Client: My target is a predicted transcriptional regulator from Actinomycetes, possibly a single domain of it: MPRLGPLEAAIMDVLWSSDGPLTVREVIDRMHGRRALAYTTVMTVLTNLYRKDMVEREPAGRAYRYRPSVSREEAAAASLREVLDASSDPRSVLMHFAETASDEESTILRDGLARRSQQP

My starting design is an 88-residue minibinder: SGEDYDPFLHFLDREGQDEGLRQFVRQARRVIKKHPKYAKVGKELIRMANAPNLSEKQLKELLERAMAFFLELNDDPDFSFEDVDADD

Folding the sequences together gives this model.
């Protein structure tokens, strides 16, 4: 997983769950109200996610609206890659995962590898 | 689209400048209290935010410096916005 702090992850979940780009206020309103988060807090986290290329932004009057630049699945795959890159023995990690894969996971992996090897 | 787009300005347009600046000042005070190493910068920003009759130029400068301050806080591994914004 990318090094997303808990608040960054929560905000990305709001964005991925939305049908369209959101302003800072709209993100706050959708954080389910369990915390009285400051506007400047959410604004800062969104700005940092933009700097990390996790979100895109577009003008909305004098402000920005934000949307994910990657899908939930792409971010999850990037997290798996980061785990492999940080591993001292990525070959063994991959082999162990493959050896413990379910039948469904094995079918998905086989199909993914088949797509990858097809002539462009 | 241009250099005039600023999410903080949009917030102030919607919430009212006085209320937005009060929210900023409250947060900055909590930051300084929990993290004294930011006291010099935080107090200056609070002073700027509390200035009477902020011009458009002064407001723009405040917002740019406030954003830089918050981005620095976000990069600090010992800092957490959740601790500063914590529930009662």

Where do they meet?

Consultant: Mainly along the target helix carrying Tyr39, Thr40, Thr41, Met43, Thr44 and Thr47. Its threonines offer both methyl groups for packing and hydroxyls for hydrogen bonds. Around it lie the target's Tyr64 and its positively charged Arg25, Arg35 and Arg62. The binder reaches this surface with helices 1, 2, 4 and 5. All structures and outcomes here are computed, and none is measured.

Client: Does tyrosine in place of the binder's Leu9 leave affinity intact?

Consultant: No, predicted affinity drops. Leu9, in helix 1, only grazes the target's Arg62, and the tyrosine variant has no reliable modelled placement. So faint a contact doesn't explain the loss. The starting design remains the current lead.

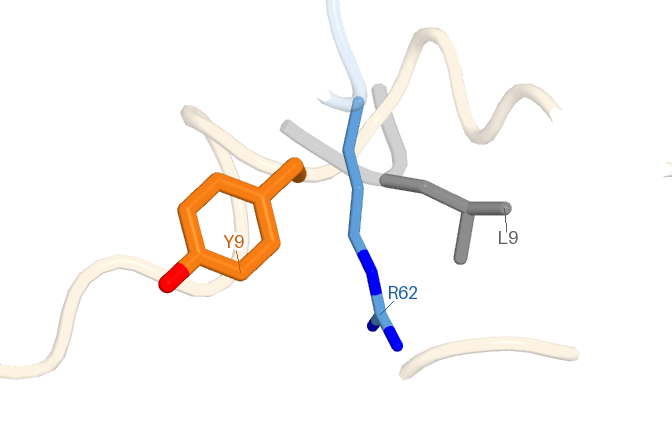
Tyrosine in place of Leu9, with the old side chain gray, the new one orange and the target's Arg62 blue. In every panel, a dashed line is a polar contact in that particular model; only those that persist from model to model count as bonds in the text.

Client: Proline in place of Glu82: good idea or bad idea for binding?

Consultant: Bad idea; predicted binding drops. Glu82, in helix 5, rests against the target's Arg35 and forms a salt bridge with it. The variant's pose is uncertain, but proline removes the charge and may also disturb the helix.

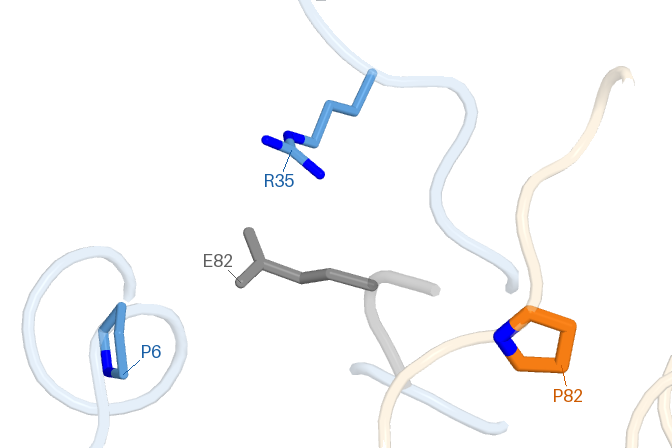
Proline in place of Glu82, with the target's Pro6 and Arg35.

Client: Is threonine in place of Phe81 harmful or helpful to the complex?

Consultant: Harmful, by prediction. This helix 5 ring covers the target's Thr41 and Thr44. Threonine is probably too small and polar to do the same, though there is no dependable pose to confirm it.

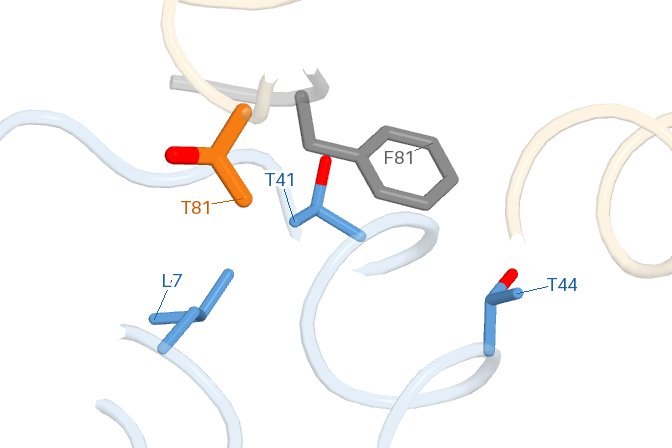
Threonine in place of Phe81, with the target's Leu7, Thr41 and Thr44.

Client: Is phenylalanine in place of His10 likely to hurt the interaction?

Consultant: No, it is predicted to stay about the same. His10, in helix 1, lies against the target's Arg62 and Ala63, whereas phenylalanine just brushes its Tyr39. The binder's Pro7 also leaves target Tyr64, and its Glu15 loses a salt bridge to target Arg25. The contacts don't explain why those losses cost so little. The current lead keeps histidine.

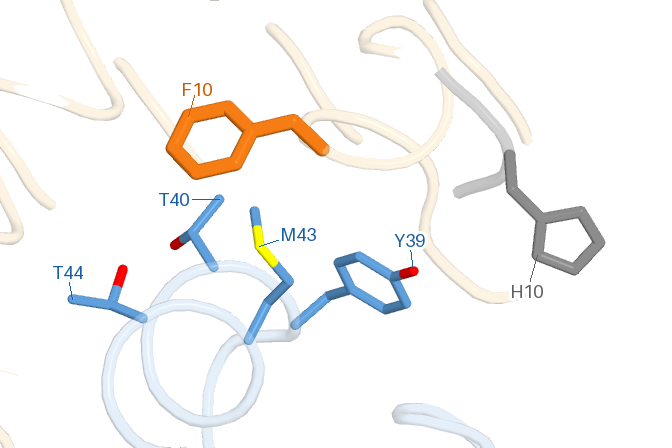
Phenylalanine in place of His10, with the target's Tyr39, Thr40, Met43 and Thr44.

Client: Before I order arginine in place of Phe11, does it hurt binding?

Consultant: Yes, predicted binding suffers. Phe11, in helix 1, sits against the target's Tyr39. The arginine variant cannot be placed with confidence, but it gives up an aromatic ring and brings positive charge to an arginine-rich site. Either could matter.

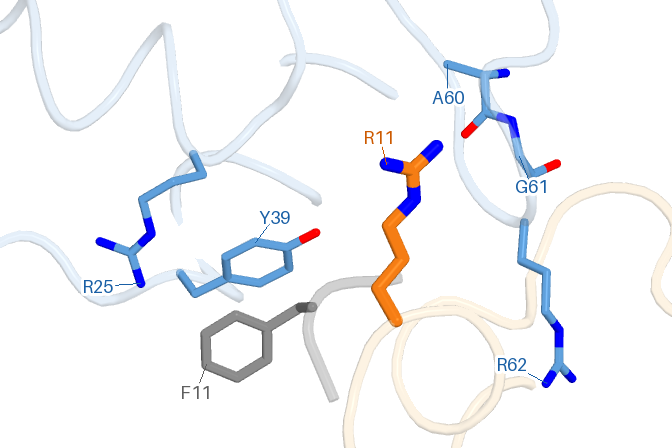
Arginine in place of Phe11, with the target's Arg25, Tyr39 and Arg62.

Client: Does leucine in place of Asp85 preserve affinity?

Consultant: No, computed affinity falls. Asp85, in helix 5, hydrogen-bonds to the target's Ala38 backbone and to its Thr41, near the start of the central helix. A leucine side chain can make neither bond, which may be why no clear pose emerges.

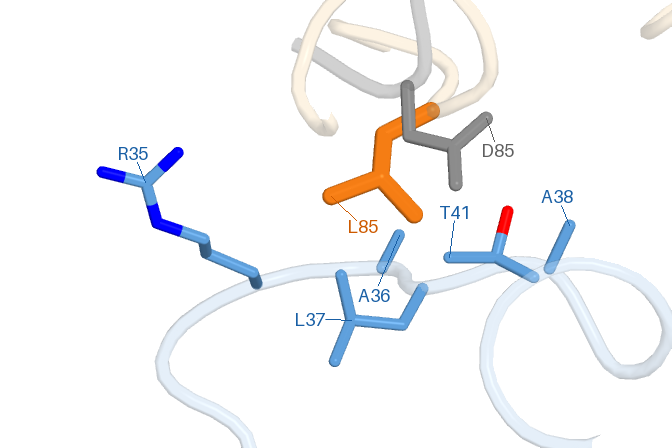
Leucine in place of Asp85, with the target's Leu37, Ala38 and Thr41.

Client: Is serine in place of Phe81 a good idea or a bad one?

Consultant: A bad one; modelled binding weakens. As with threonine, the binder's placement becomes uncertain. Both trials suggest that the target's Thr41 and Thr44 favor a large nonpolar cover over a small hydroxyl-bearing side chain.

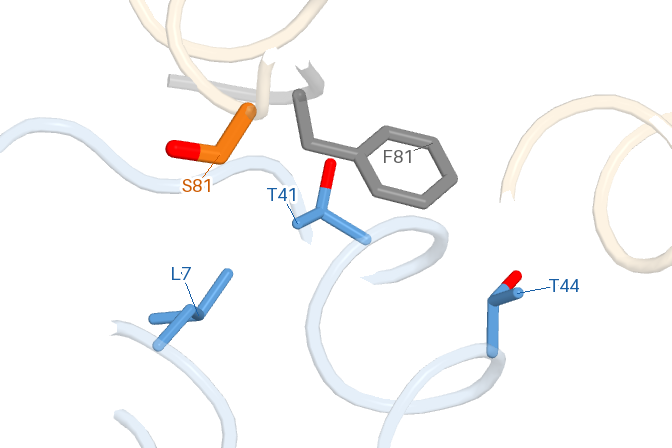
Serine in place of Phe81, with the target's Leu7, Thr41 and Thr44.

Client: Does alanine in place of Glu82 harm or help the complex?

Consultant: It is predicted to harm it. No trustworthy pose results, and alanine cannot bridge to the target's Arg35. Since alanine suits helices well, losing the acidic side chain is the simplest explanation for both this result and proline's.

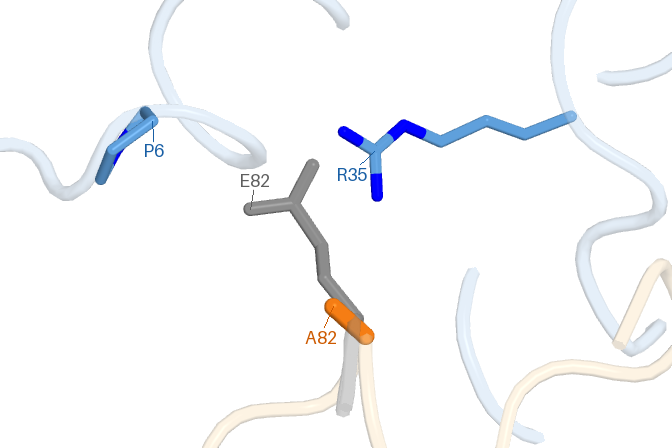
Alanine in place of Glu82, with the target's Pro6 and Arg35.

Client: Is leucine in place of Phe70 likely to hurt the interaction?

Consultant: No, it is expected to help a great deal. Phe70, in helix 4, contacts the target's Thr40 and Thr44, while leucine keeps only Thr44. The smaller side chain may let the surrounding surfaces settle together better, although the contacts alone don't explain so large a gain. This variant becomes the current lead.

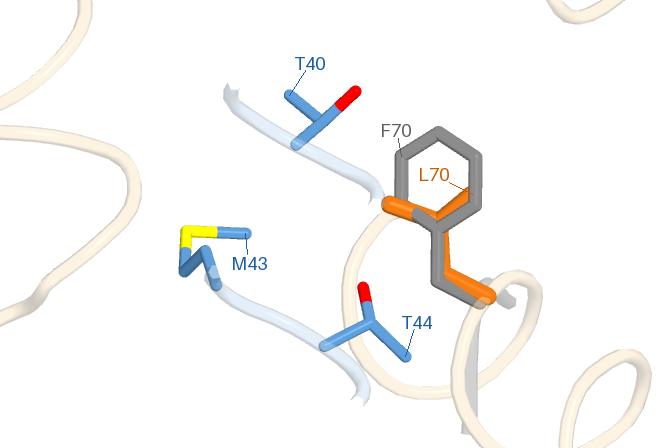
Leucine in place of Phe70, with the target's Thr40, Met43 and Thr44.

Client: Before glutamate in place of Asp85 goes on the order sheet, does it hurt that lead?

Consultant: Yes, predicted binding suffers badly. In the current lead, Asp85 nestles against the target's Leu37 and Ala38 while keeping its hydrogen bonds. Glutamate has the same charge, yet yields no reliable pose. Its extra methylene probably carries the carboxylate out of bonding position.

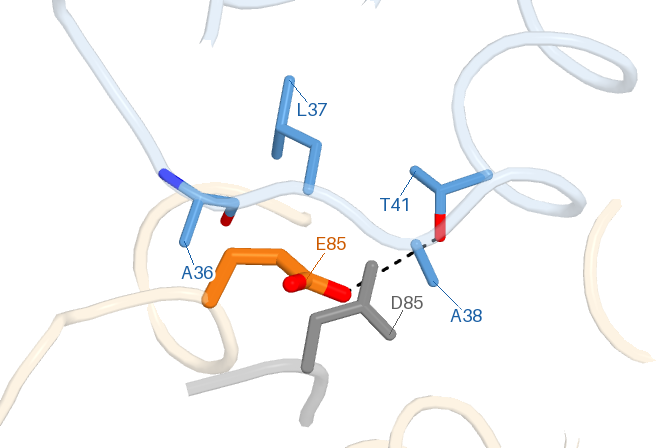
Glutamate in place of Asp85, with the target's Leu37, Ala38 and Thr41.

Client: Does asparagine in place of Gln27 leave affinity intact?

Consultant: No, predicted affinity drops sharply. Gln27 reaches from helix 2 to hydrogen-bond with the target's Thr40 and Thr41. Asparagine offers the same amide on a shorter arm and presumably falls short, though the modelled complex is too uncertain to show it.

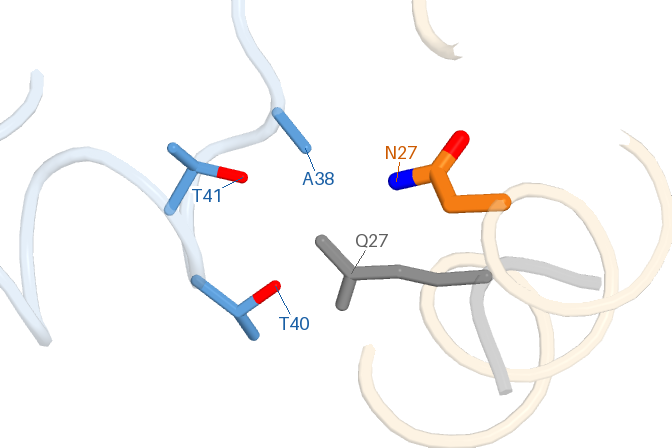
Asparagine in place of Gln27, with the target's Ala38, Thr40 and Thr41.

Client: Phenylalanine in place of His10 again, now alongside Leu70: good idea or bad?

Consultant: Bad; computed binding drops. Phenylalanine trades histidine's contacts with the target's Arg62 and Ala63 for its Met43. The binder's Leu9 gains target Arg62, but its Pro7 and Phe8 both lose target Met43, and Phe8 also loses target Thr40. The new ring may displace its neighbors. A substitution that looks neutral in one design can thus be costly in a close relative.

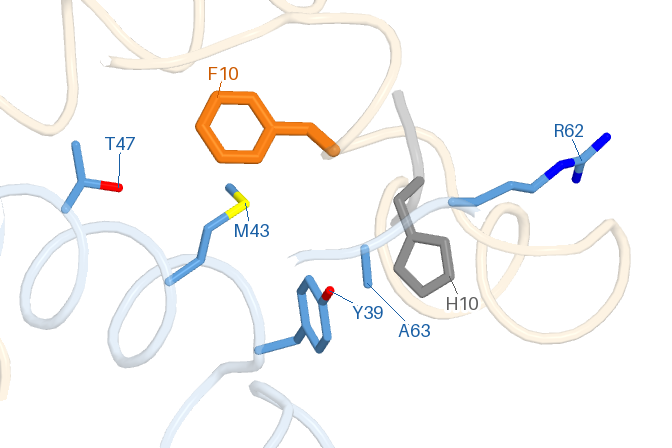
Phenylalanine in place of His10, with the target's Met43, Arg62 and Ala63.

Client: Is glutamate in place of Arg14 harmful or helpful?

Consultant: Helpful, according to the prediction. Arg14, in helix 1, lies against the target's Arg25, putting like charges together. Glutamate makes only light contact with the target's Arg25 and Tyr39, so the gain probably comes from replacing repulsion with attraction. Glu14 joins Leu70 in the current lead.

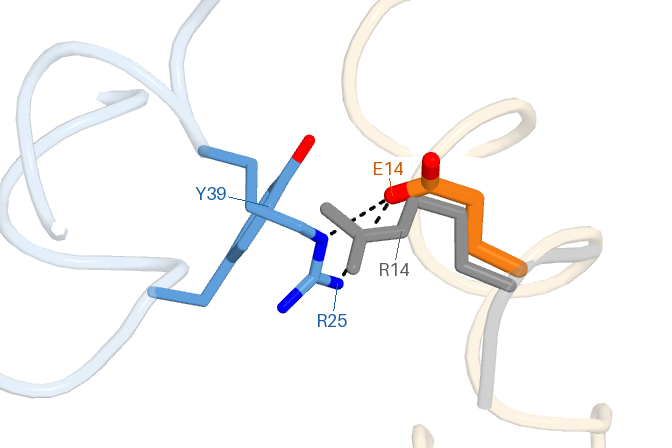
Glutamate in place of Arg14, with the target's Arg25 and Tyr39.

Client: Would isoleucine in place of Asp85 be likely to hurt the interaction?

Consultant: Yes, it is predicted to hurt severely. The variant has no convincing placement, and isoleucine's side chain cannot hydrogen-bond to the target's Ala38 backbone or Thr41. Taken with leucine and glutamate, this suggests the position needs both aspartate's polarity and its length.

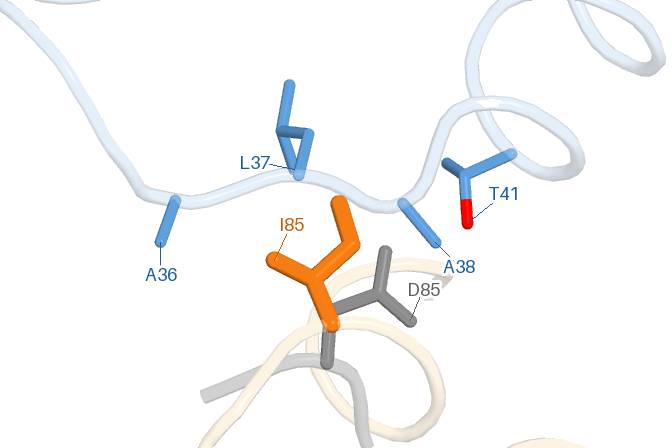
Isoleucine in place of Asp85, with the target's Leu37, Ala38 and Thr41.

Client: Before I order valine in place of Phe11, does it hurt binding?

Consultant: Yes, modelled binding suffers greatly. In the current lead, Phe11 spans the target's Tyr39 and Thr40, while valine reaches only Tyr39. Being nonpolar is apparently not enough. Since arginine also fares worse, the broad ring seems to be what counts.

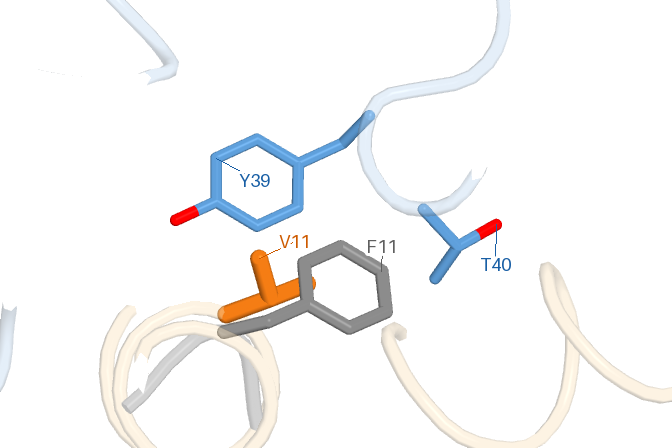
Valine in place of Phe11, with the target's Tyr39 and Thr40.

Client: Does leucine in place of Asp6 leave affinity unchanged?

Consultant: No, predicted affinity actually increases. Asp6, in helix 1, has no persistent contact with the target, and leucine only skims its Tyr64. Nearby, the binder's Asp4 gains a salt bridge to target Arg51, and its His10 meets target Tyr64. In exchange, binder Tyr5 leaves target Pro59 and Tyr64, and His10 loses a hydrogen bond to the target's Arg62 backbone. The benefit may come from helix 1 settling differently more than from leucine's own contact. Leu6 is carried forward.

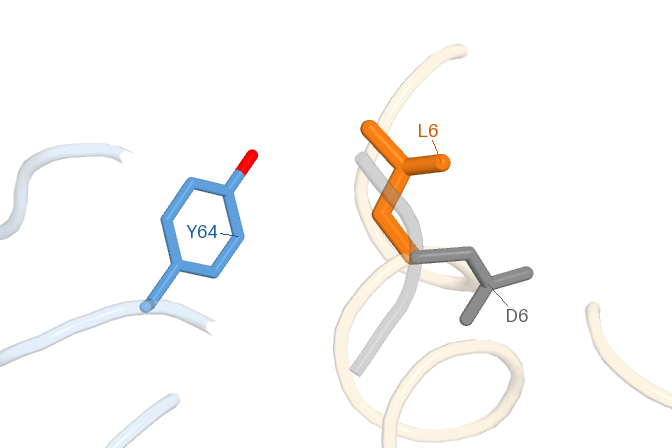
Leucine in place of Asp6, with the target's Tyr64.

Client: Glutamate in place of Gln23: good idea or bad?

Consultant: Neither, really; predicted binding holds steady. At this helix 2 position, neither side chain consistently reaches the target, so the added charge seems to lack a partner. The binder's Phe8 loses contact with target Thr40 at no evident cost. The current lead keeps Gln23.

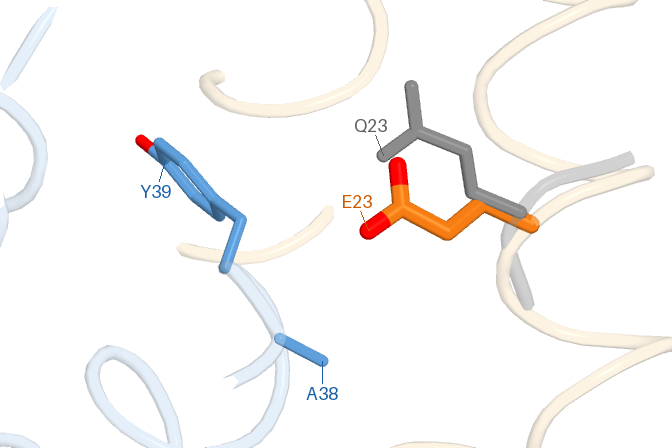
Glutamate in place of Gln23, with the target's Ala38 and Tyr39.

Client: Is isoleucine in place of Leu70 harmful or helpful?

Consultant: Very harmful, by prediction. Leucine touches the target's Thr44, and isoleucine adds its Thr40 and Thr41. Elsewhere, binder Phe81 leaves target Thr44 and gains target Leu7, binder Asp4 replaces binder Leu71 against target Thr47, and binder His10 loses target Tyr64. Isoleucine branches close to the backbone and may push the interface out of register. As with phenylalanine, touching more of the target from this position goes with a poorer result.

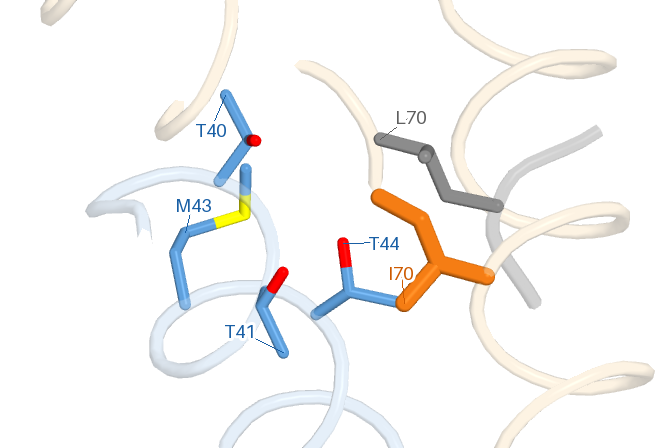
Isoleucine in place of Leu70, with the target's Thr40, Thr41, Met43 and Thr44.

Client: Which design ranks best overall?

Consultant: The one with leucine in place of Asp6, glutamate in place of Arg14 and leucine in place of Phe70. It ranks far above the start, and its interface is predicted with confidence. Its sequence is: SGEDYLPFLHFLDEEGQDEGLRQFVRQARRVIKKHPKYAKVGKELIRMANAPNLSEKQLKELLERAMAFLLELNDDPDFSFEDVDADD

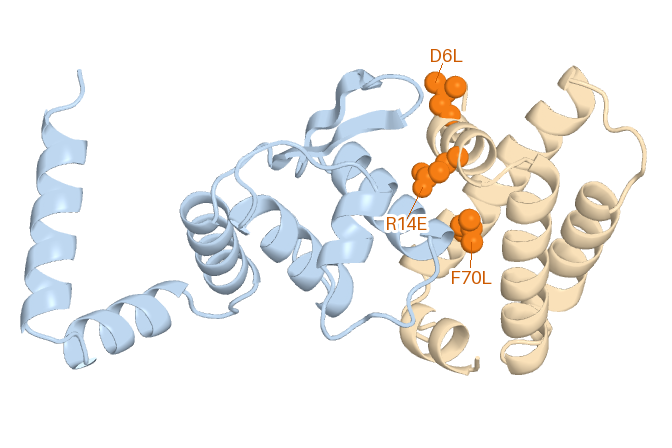
The whole final complex, with the target pale blue, the binder pale orange and the binder's Leu6, Glu14 and Leu70 side chains as orange spheres.

Client: So what does this target want from a binder?

Consultant: The predictions favor well-fitted nonpolar side chains along the target's central helix. That means phenylalanine at binder position 11 against target Tyr39 and Thr40, phenylalanine at 81 over target Thr41 and Thr44, and leucine at 70 against target Thr44. The binder's Pro7, Phe8, Met67 and Leu71 complete that surface, though no trial varies them.

They also favor hydrogen-bonding side chains with just the reach required: glutamine at binder position 27 for target Thr40 and Thr41, and aspartate at 85 for the target's Ala38 backbone and Thr41.

At the rim, they favor acids facing the target's arginines. In the final model, binder Glu14 and Glu15 both form salt bridges with target Arg25, binder Asp4 with target Arg51, and binder Glu82 with target Arg34, where the starting design uses Arg35. In helix 1, histidine at 10 is worth keeping, and leucine at 6 appears to help indirectly.

The predictions argue against positive charge beside target Arg25, removing the acid at binder position 82 or 85, shrinking the rings at 11 and 81, and phenylalanine or isoleucine at 70. Avoid assuming that a similar residue is safe: one methylene more at 85, one fewer at 27, or a shifted branch at 70 each brings a large predicted loss.